The target is the molecular chaperone DnaJ from an unclassified Methylobacterium, possibly a single domain of it.

Target sequence: MDWTDWNADLENDRLEALRPLLEEYAIKARCVLRLVDALLHEGDQHPDIAHKYERLQADYHEAVLRIEALQHQLETARAWISTLQTRIAEAEDIEEREAVYSVVGLTVTAEDVVVVAARRALLAHLHPDRAAEQDKIRMSARFATASAAFDRIERLRR

Starting minibinder sequence: MSAKKKSKKIKKQAKAIIKAFAEIHAKSVKRLAKLFEEHKPNASDPSIKKMKKVLKAMKDIGKTLDKILDILDELLEDDD

Structure prediction before any mutation:
């Protein structure tokens, strides 16, 4: 499946632009049908014109039926795109949450008490004041990364 | 994959349908315009007004079909 080649947002925008144009076509085709019917009911004196109007009526009647089928196909495509957009957003949200927790060695299902304990223990362990001088830069970077991850976890759990 | 293939099939079918109608429509506009000019000298004023309304409505439909084809071409181009 080539999901990465599929731009659902752009596809949905283009399909939305089609909807009003298909509706406009159907409205205009029905308008032509009404005008032609009025001309035929006036008792047209020229059979050549009447024959052409009857052919035009048949063509536009078929066009209306085909446009209605196309509108149904369009709504099916829109429903598919909307479903894919929702599934992609849900997967991205799950992946982002899992990544934040994994920074500090937790899962998204960790009990609140475990998260609190992990924060206290890990930040105390990583605190740069406990590091030898050659390790202080590395431990300070790890401390900041872990602290930011715990801050994000707290925001996600509110 | 099936969602991408299904969408492309729908767009191709829509383009083929609309293109076929646009071609038939353009020929019909031309035929009716010629027919109206042939019968215009003997037609009553109310009939001429109705003939003009029909021709105008058909020309407006042609513009709508062109817009639809433009969008379908863009959608198919993006699939490449």
């Amino acid at each position: 499946m080539d999901w990465t080649d599929w731009n659902a947002d752009l596809e949905n925008d283009r399909l939305e632009a089609l909807r009003p144009l298909l509706e406009e076509y159907a409205i205009k085709a029905r308008c032509v049908l009404r005008l032609v019917d009025a001309l035929l009911h006036e008792g047209d004196q020229h059979p050549d014109i009447a024959h052409k109007y009857e052919r035009l009526q048949a063509d536009y009647h078929e066009a209306v039926l085909r446009i209605e089928a196309l509108q149904h196909q369009l709504e099916t495509a829109r429903a598919w795109i909307s479903t894919l957009q929702t599934r992609i957003a849900e997967a991205e949200d799950i992946e982002e949450r899992e990544a934040v927790y994994s920074v500090v060695g937790l899962t998204v299902t960790a009990e609140d008490v475990v998260v609190v304990a992990a924060r206290r223990a890990l930040l105390a362990h990583l605190h740069p004041d406990r590091a030898a001088e050659q390790d202080k830069i590395r431990m300070s970077a790890r401390f900041a990364t872990a602290s930011a991850a715990f801050d994000r976890i707290e925001r996600l759990r509110r | 994959m099936s969602a991408k293939k299904k969408s492309k099939k729908i767009k191709k079918q829509a383009k083929a349908i609309i293109k076929a109608f646009a071609e038939i429509h353009a020929k019909s506009v031309k035929r009716l315009a010629k027919l109206f000019e042939e019968h215009k000298p003997n037609a009553s004023d109310p009939s001429i007004k109705k003939m003009k309304k029909v021709l105008k409505a058909m020309k407006d439909i042609g513009k709508t079909l062109d817009k639809i084809l433009d969008i379908l071409d863009e959608l198919l181009e993006d699939d490449d």

All structures and binding outcomes described here are computed predictions, not measurements.

## Mutant 1: position 60

With leucine in place of Asp60, the design is a poorer predicted binder. The aspartate lies against the target's Lys28, and the mutant has no reliable pose. An acidic side chain probably suits this positive neighbour better than a hydrocarbon does.

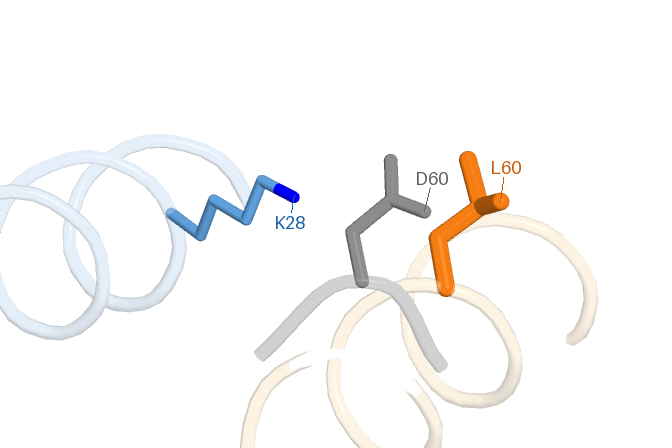
Leucine in place of Asp60 beside target Lys28, with the old side chain gray, the new one orange and target residues blue. In every panel, a dashed line is a polar contact in that particular model; the discussion ignores those that don't recur across predictions.

## Mutant 2: positions 2 and 7

Glutamine in place of Ser2, with aspartate in place of Ser7, ranks worse. Ser2 has no lasting contact, whereas Ser7 touches the target's Trp6 and hydrogen-bonds to its Glu11. The mutant cannot be placed with confidence. Repulsion between the new aspartate and target Glu11 is plausible, but the two mutations are not separated.

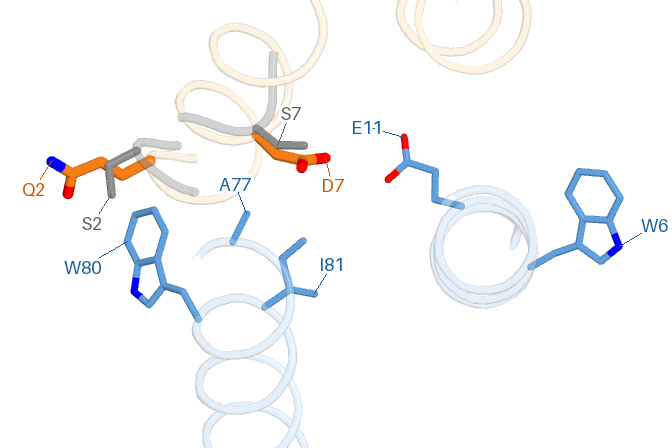
Aspartate and glutamine in place of Ser7 and Ser2, with target Trp6, Glu11, Ala77, Trp80 and Ile81.

## Mutant 3: position 61

Methionine in place of Ile61 is expected to hurt binding. The isoleucine sits among the target's Tyr25, Lys28, Ala29 and Tyr60, and the mutant yields no dependable complex. This site may favor a compact, branched side chain over a long, flexible one.

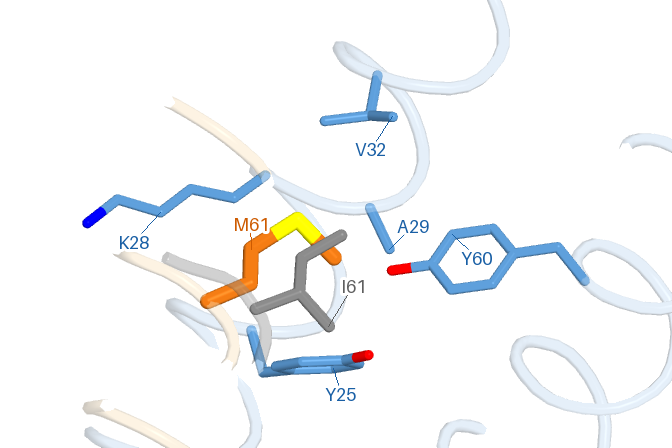
Methionine in place of Ile61, with target Tyr25, Lys28, Ala29, Val32 and Tyr60.

## Mutant 4: positions 28 and 46

The mutant with asparagine in place of Ser28 and lysine in place of Pro46 is a better predicted binder. Ser28 only grazes the target's Asp59, while the longer asparagine hydrogen-bonds to it and rests against target Leu56. Pro46 has no steady partner, but the lysine reaches the target's oppositely charged Glu42. Either mutation could contribute, and both enter the parent sequence.

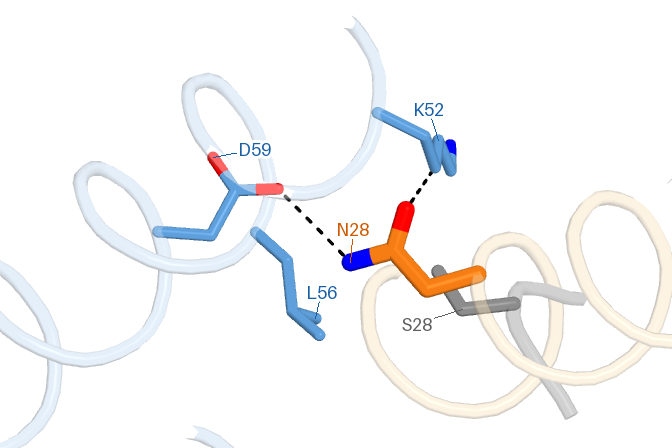
Asparagine in place of Ser28, with target Lys52, Leu56 and Asp59.

## Mutant 5: position 43

Glycine in place of Ala43 ranks far worse. This alanine, in the loop between the binder's helices, only brushes the target's Asp44, and glycine makes no persistent contact. So small a loss does not explain the result. A more flexible loop might hold the helices less firmly in register.

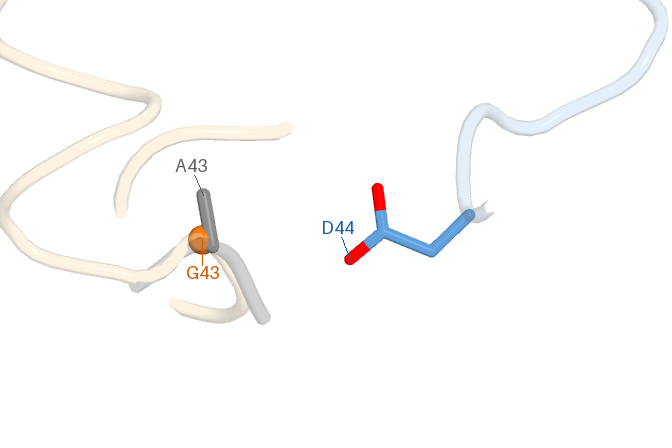
Glycine in place of Ala43, near target Asp44.

## Mutant 6: position 28

Alanine in place of Asn28 gives a much poorer predicted binder. A methyl group cannot make the amide's hydrogen bond to target Asp59 and offers less surface to target Leu56, and no convincing pose emerges. Made alone, this mutation shows that the asparagine matters in the current parent sequence.

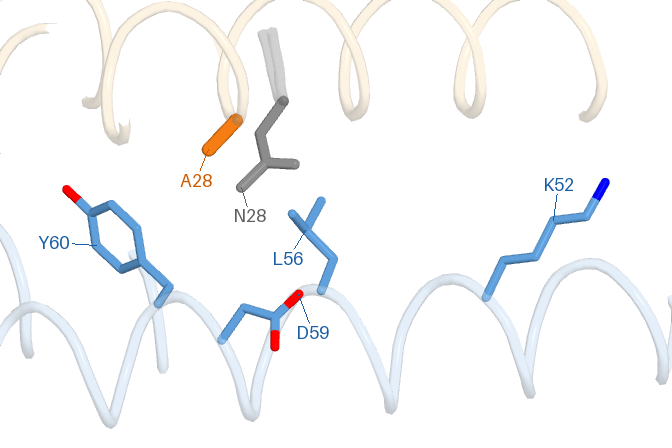
Alanine in place of Asn28, with target Lys52, Leu56, Asp59 and Tyr60.

## Mutant 7: positions 60 and 72

Phenylalanine in place of Asp60, together with methionine in place of Leu72, is far inferior by the score. The original residues meet the target's Lys28 and Leu18, respectively, and the mutant's placement is uncertain. The result agrees with mutant 1 in disfavoring a hydrophobic residue at position 60, although the methionine may share the cost.

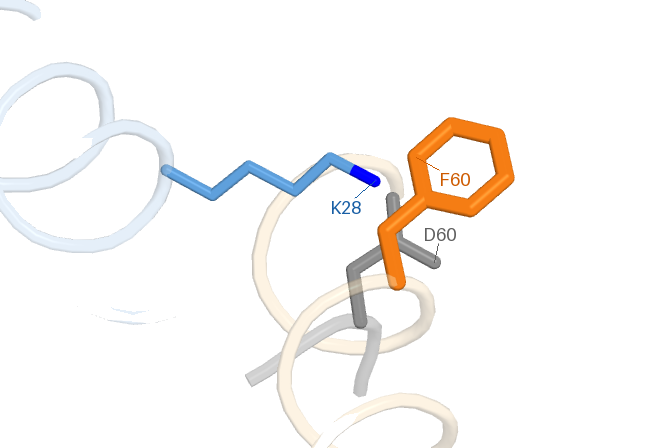
Phenylalanine in place of Asp60, beside target Lys28.

## Mutant 8: position 71

The design ranks worse with glycine in place of Ile71. Isoleucine, on the second helix, covers the target's Arg14, Ala17 and Leu18, whereas glycine makes only a glancing contact with its Leu21. The mutation probably costs both buried hydrophobic surface and helix stability.

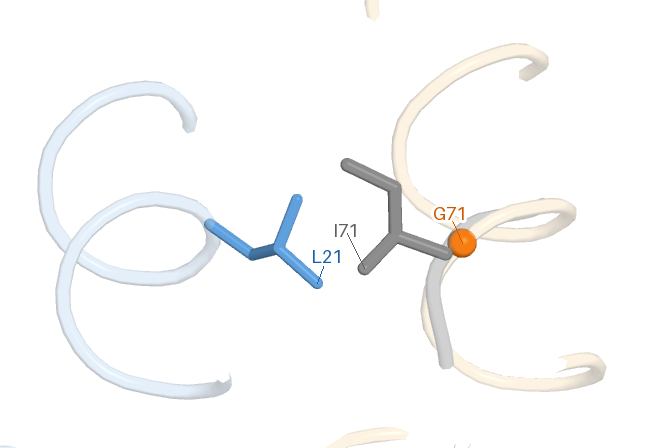
Glycine in place of Ile71 near target Leu21, with the old binder superimposed on the new pose.

## Mutant 9: position 74

Valine in place of Glu74 is inferior by the score. The glutamate lies along the target's Arg14, forming a salt bridge and a backbone hydrogen bond, while valine scarcely reaches it. Loss of the charge pair is a likely cause, though the binder's nearby Ile68, Ile71 and Leu75 also lose contacts.

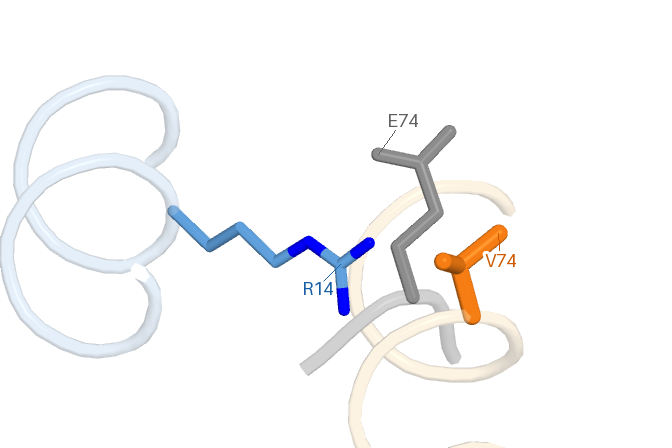
Valine in place of Glu74, beside target Arg14.

## Mutant 10: positions 14 and 50

Combining valine in place of Ala14 with tyrosine in place of Lys50 makes a poorer predicted binder. Valine keeps the alanine's contact with target Leu70. Tyrosine retains the lysine's neighbours, target Ala38, Leu39 and Glu42, and adds Leu35, but cannot form the salt bridge to Glu42. The lost charge may outweigh the added surface, or valine may sit less well in the helix.

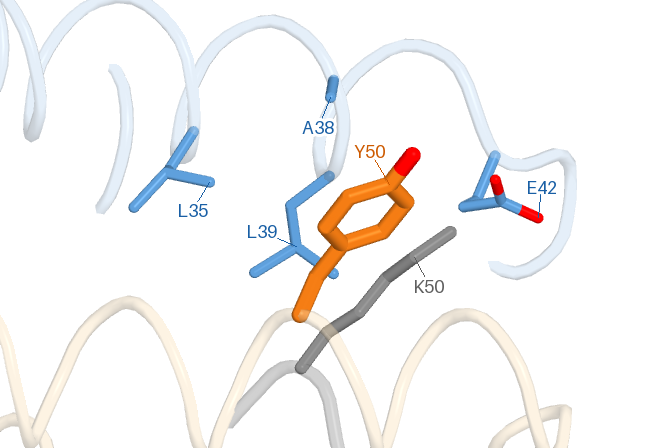
Tyrosine in place of Lys50, with target Leu35, Ala38, Leu39 and Glu42.

## Mutant 11: positions 28 and 74

Isoleucine in place of Asn28, with glutamine in place of Glu74, is expected to hurt greatly. Isoleucine cannot donate the side-chain hydrogen bond to target Asp59, and neutral glutamine cannot form the salt bridge to target Arg14. No trustworthy pose is found. Both positions have already proved sensitive alone, so either mutation could be responsible.

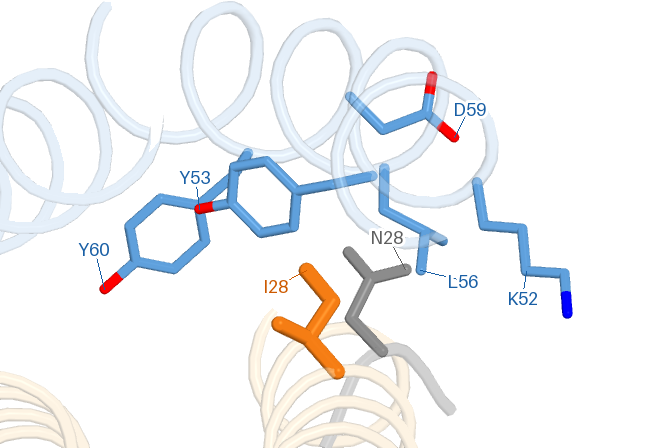
Isoleucine in place of Asn28, with target Lys52, Tyr53, Leu56, Asp59 and Tyr60.

## Mutant 12: positions 54 and 68

A mutant carrying leucine in place of Val54 and valine in place of Ile68 ranks much worse. Val54 fits against the target's Leu35 and Val36, and Ile68 against its Leu18, Leu21 and Leu22. Although both replacements are hydrophobic, the complex is no longer modelled reliably. Crowding at the first site or a gap at the second could explain this.

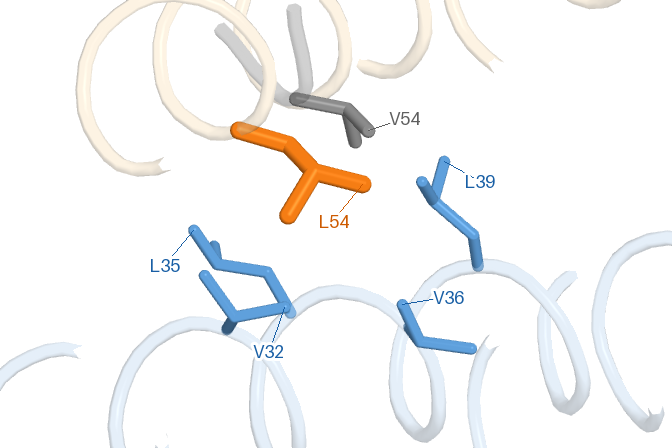
Leucine in place of Val54, with target Val32, Leu35, Val36 and Leu39.

## Mutant 13: position 71

Leucine in place of Ile71 is superior by the score and joins the parent sequence. It keeps the contacts with target Ala17 and Leu18 but leaves Arg14, and the binder's Glu74 loses its backbone hydrogen bond to that arginine. On the first helix, Ala3 and Lys4 gain contact with target Trp6. The local contacts do not explain the gain, but leucine may preserve the bulk that glycine lacks while favoring a helix more than isoleucine does.

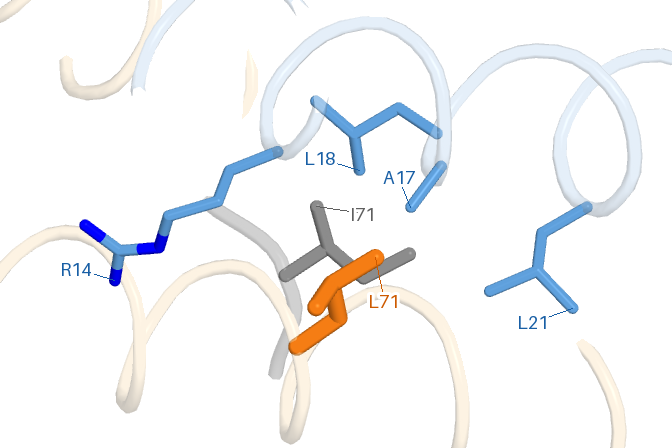
Leucine in place of Ile71, with target Arg14, Ala17, Leu18 and Leu21.

## Mutant 14: positions 11 and 78

With glycine in place of Lys11 and phenylalanine in place of Asp78, the design is a far poorer predicted binder. Lys11 forms a salt bridge with the target's Glu11 and touches its Leu15, while Asp78 pairs with its Arg14. Neither replacement is charged, and the mutant has no credible pose. Losing two neighbouring charge pairs is a reasonable explanation, and glycine may also loosen the first helix.

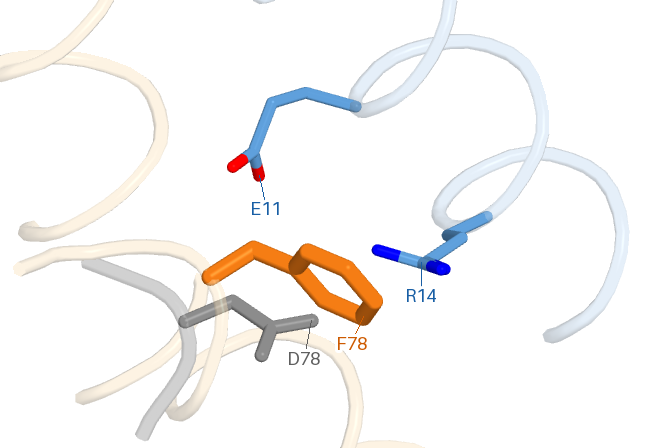
Phenylalanine in place of Asp78, with target Glu11 and Arg14.

## Mutant 15: position 61

Valine in place of Ile61 ranks about the same, and isoleucine is retained. Valine still meets the target's Tyr25 and Lys28 but gives up Ala29, Val32 and Tyr60, while the binder's Ala57 picks up Val32. Set beside the methionine result, this suggests that a compact, branched shape matters more here than filling the whole site.

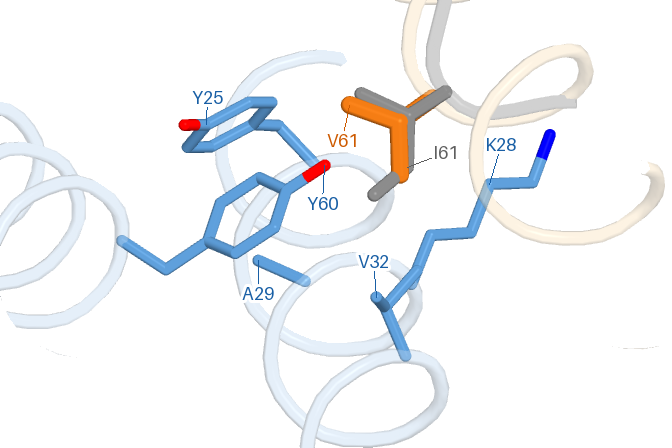
Valine in place of Ile61, with target Tyr25, Lys28, Ala29, Val32 and Tyr60.

## Mutant 16: position 65

Valine in place of Leu65 leaves predicted binding essentially unchanged and is not carried forward. Both side chains rest against the target's Tyr25, so the smaller one appears sufficient to cover the ring.

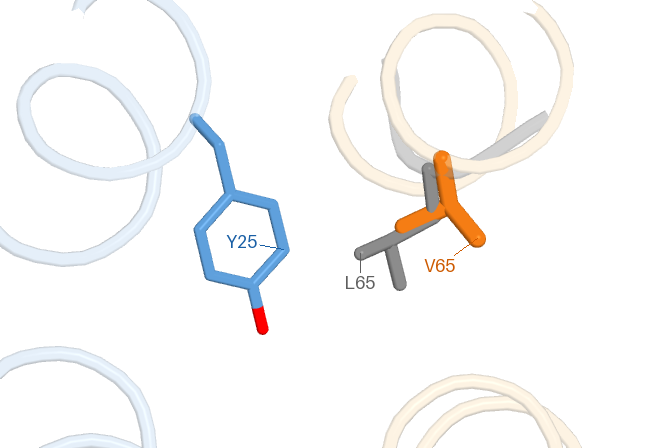
Valine in place of Leu65, beside target Tyr25.

## Mutant 17: position 6

Isoleucine in place of Lys6 is expected to help and is kept. The lysine touches the target's Ala77 and Trp80, while isoleucine contacts Ala77 and Ile81, a nonpolar patch that plausibly prefers an uncharged partner. Farther away, the binder's Glu38 gains a salt bridge to target Lys52 and its His39 a hydrogen bond to target Asp44, so the benefit may not be purely local.

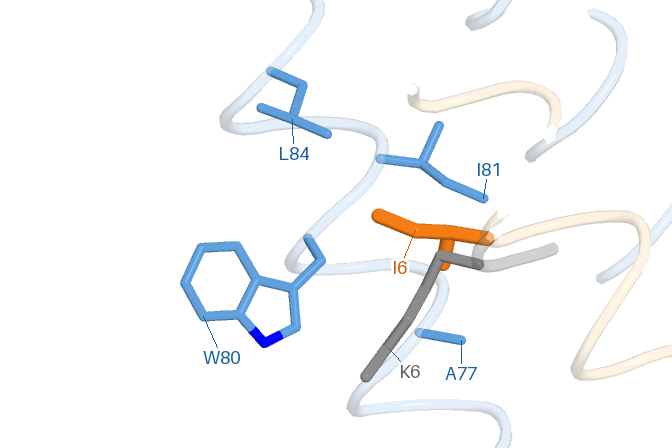
Isoleucine in place of Lys6, with target Ala77, Trp80, Ile81 and Leu84.

## The final design and the target's preferences

Mutant 17 is the best design overall, carrying Ile6, Asn28, Lys46 and Leu71. It ranks far better than the starting design, and its interface is predicted with confidence.

Final sequence: MSAKKISKKIKKQAKAIIKAFAEIHAKNVKRLAKLFEEHKPNASDKSIKKMKKVLKAMKDIGKTLDKILDLLDELLEDDD

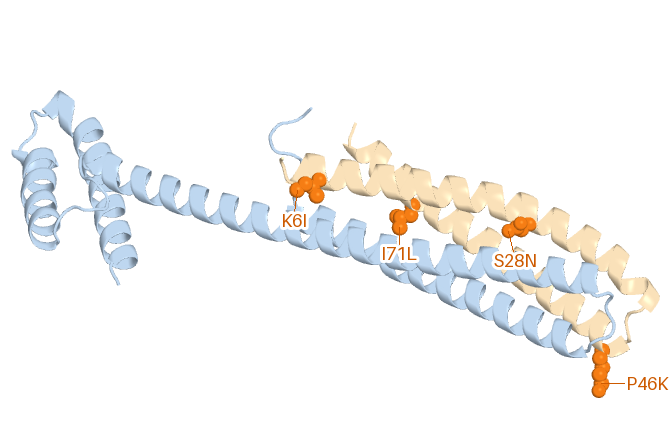
The final complex, with the target pale blue, the binder pale orange and side chains that differ from the start as orange spheres.

The predictions favor two helices with well-fitted hydrophobic faces. On the binder's first helix, Ile6 meets target Ala77 and Ile81, followed by contacts from Ile10, Phe21, Leu32 and Leu35, which are not varied here. On the second, Val54, Ile61, Ile68 and Leu71 follow the target surface from Val36 to Ala17. Position 61 accepts isoleucine or valine, position 65 accepts leucine or valine, and position 71 does best with leucine.

Around this core, the predictions favor complementary polar residues: Asn28 near target Leu56 and Asp59, Asp60 beside target Lys28, and Glu74 near target Arg14. The final model does not retain the Asn28 hydrogen bond or the Glu74 salt bridge, so their exact roles are uncertain. With evidence from paired mutations only, the predictions also favor binder Ser7 and Lys11 facing target Glu11, Lys46 and Lys50 facing target Glu42, and Asp78 facing target Arg14. They disfavor hydrophobic replacements at positions 28, 60 and 74, methionine at 61, glycine at 43 or 71, and resizing positions 54 and 68 together.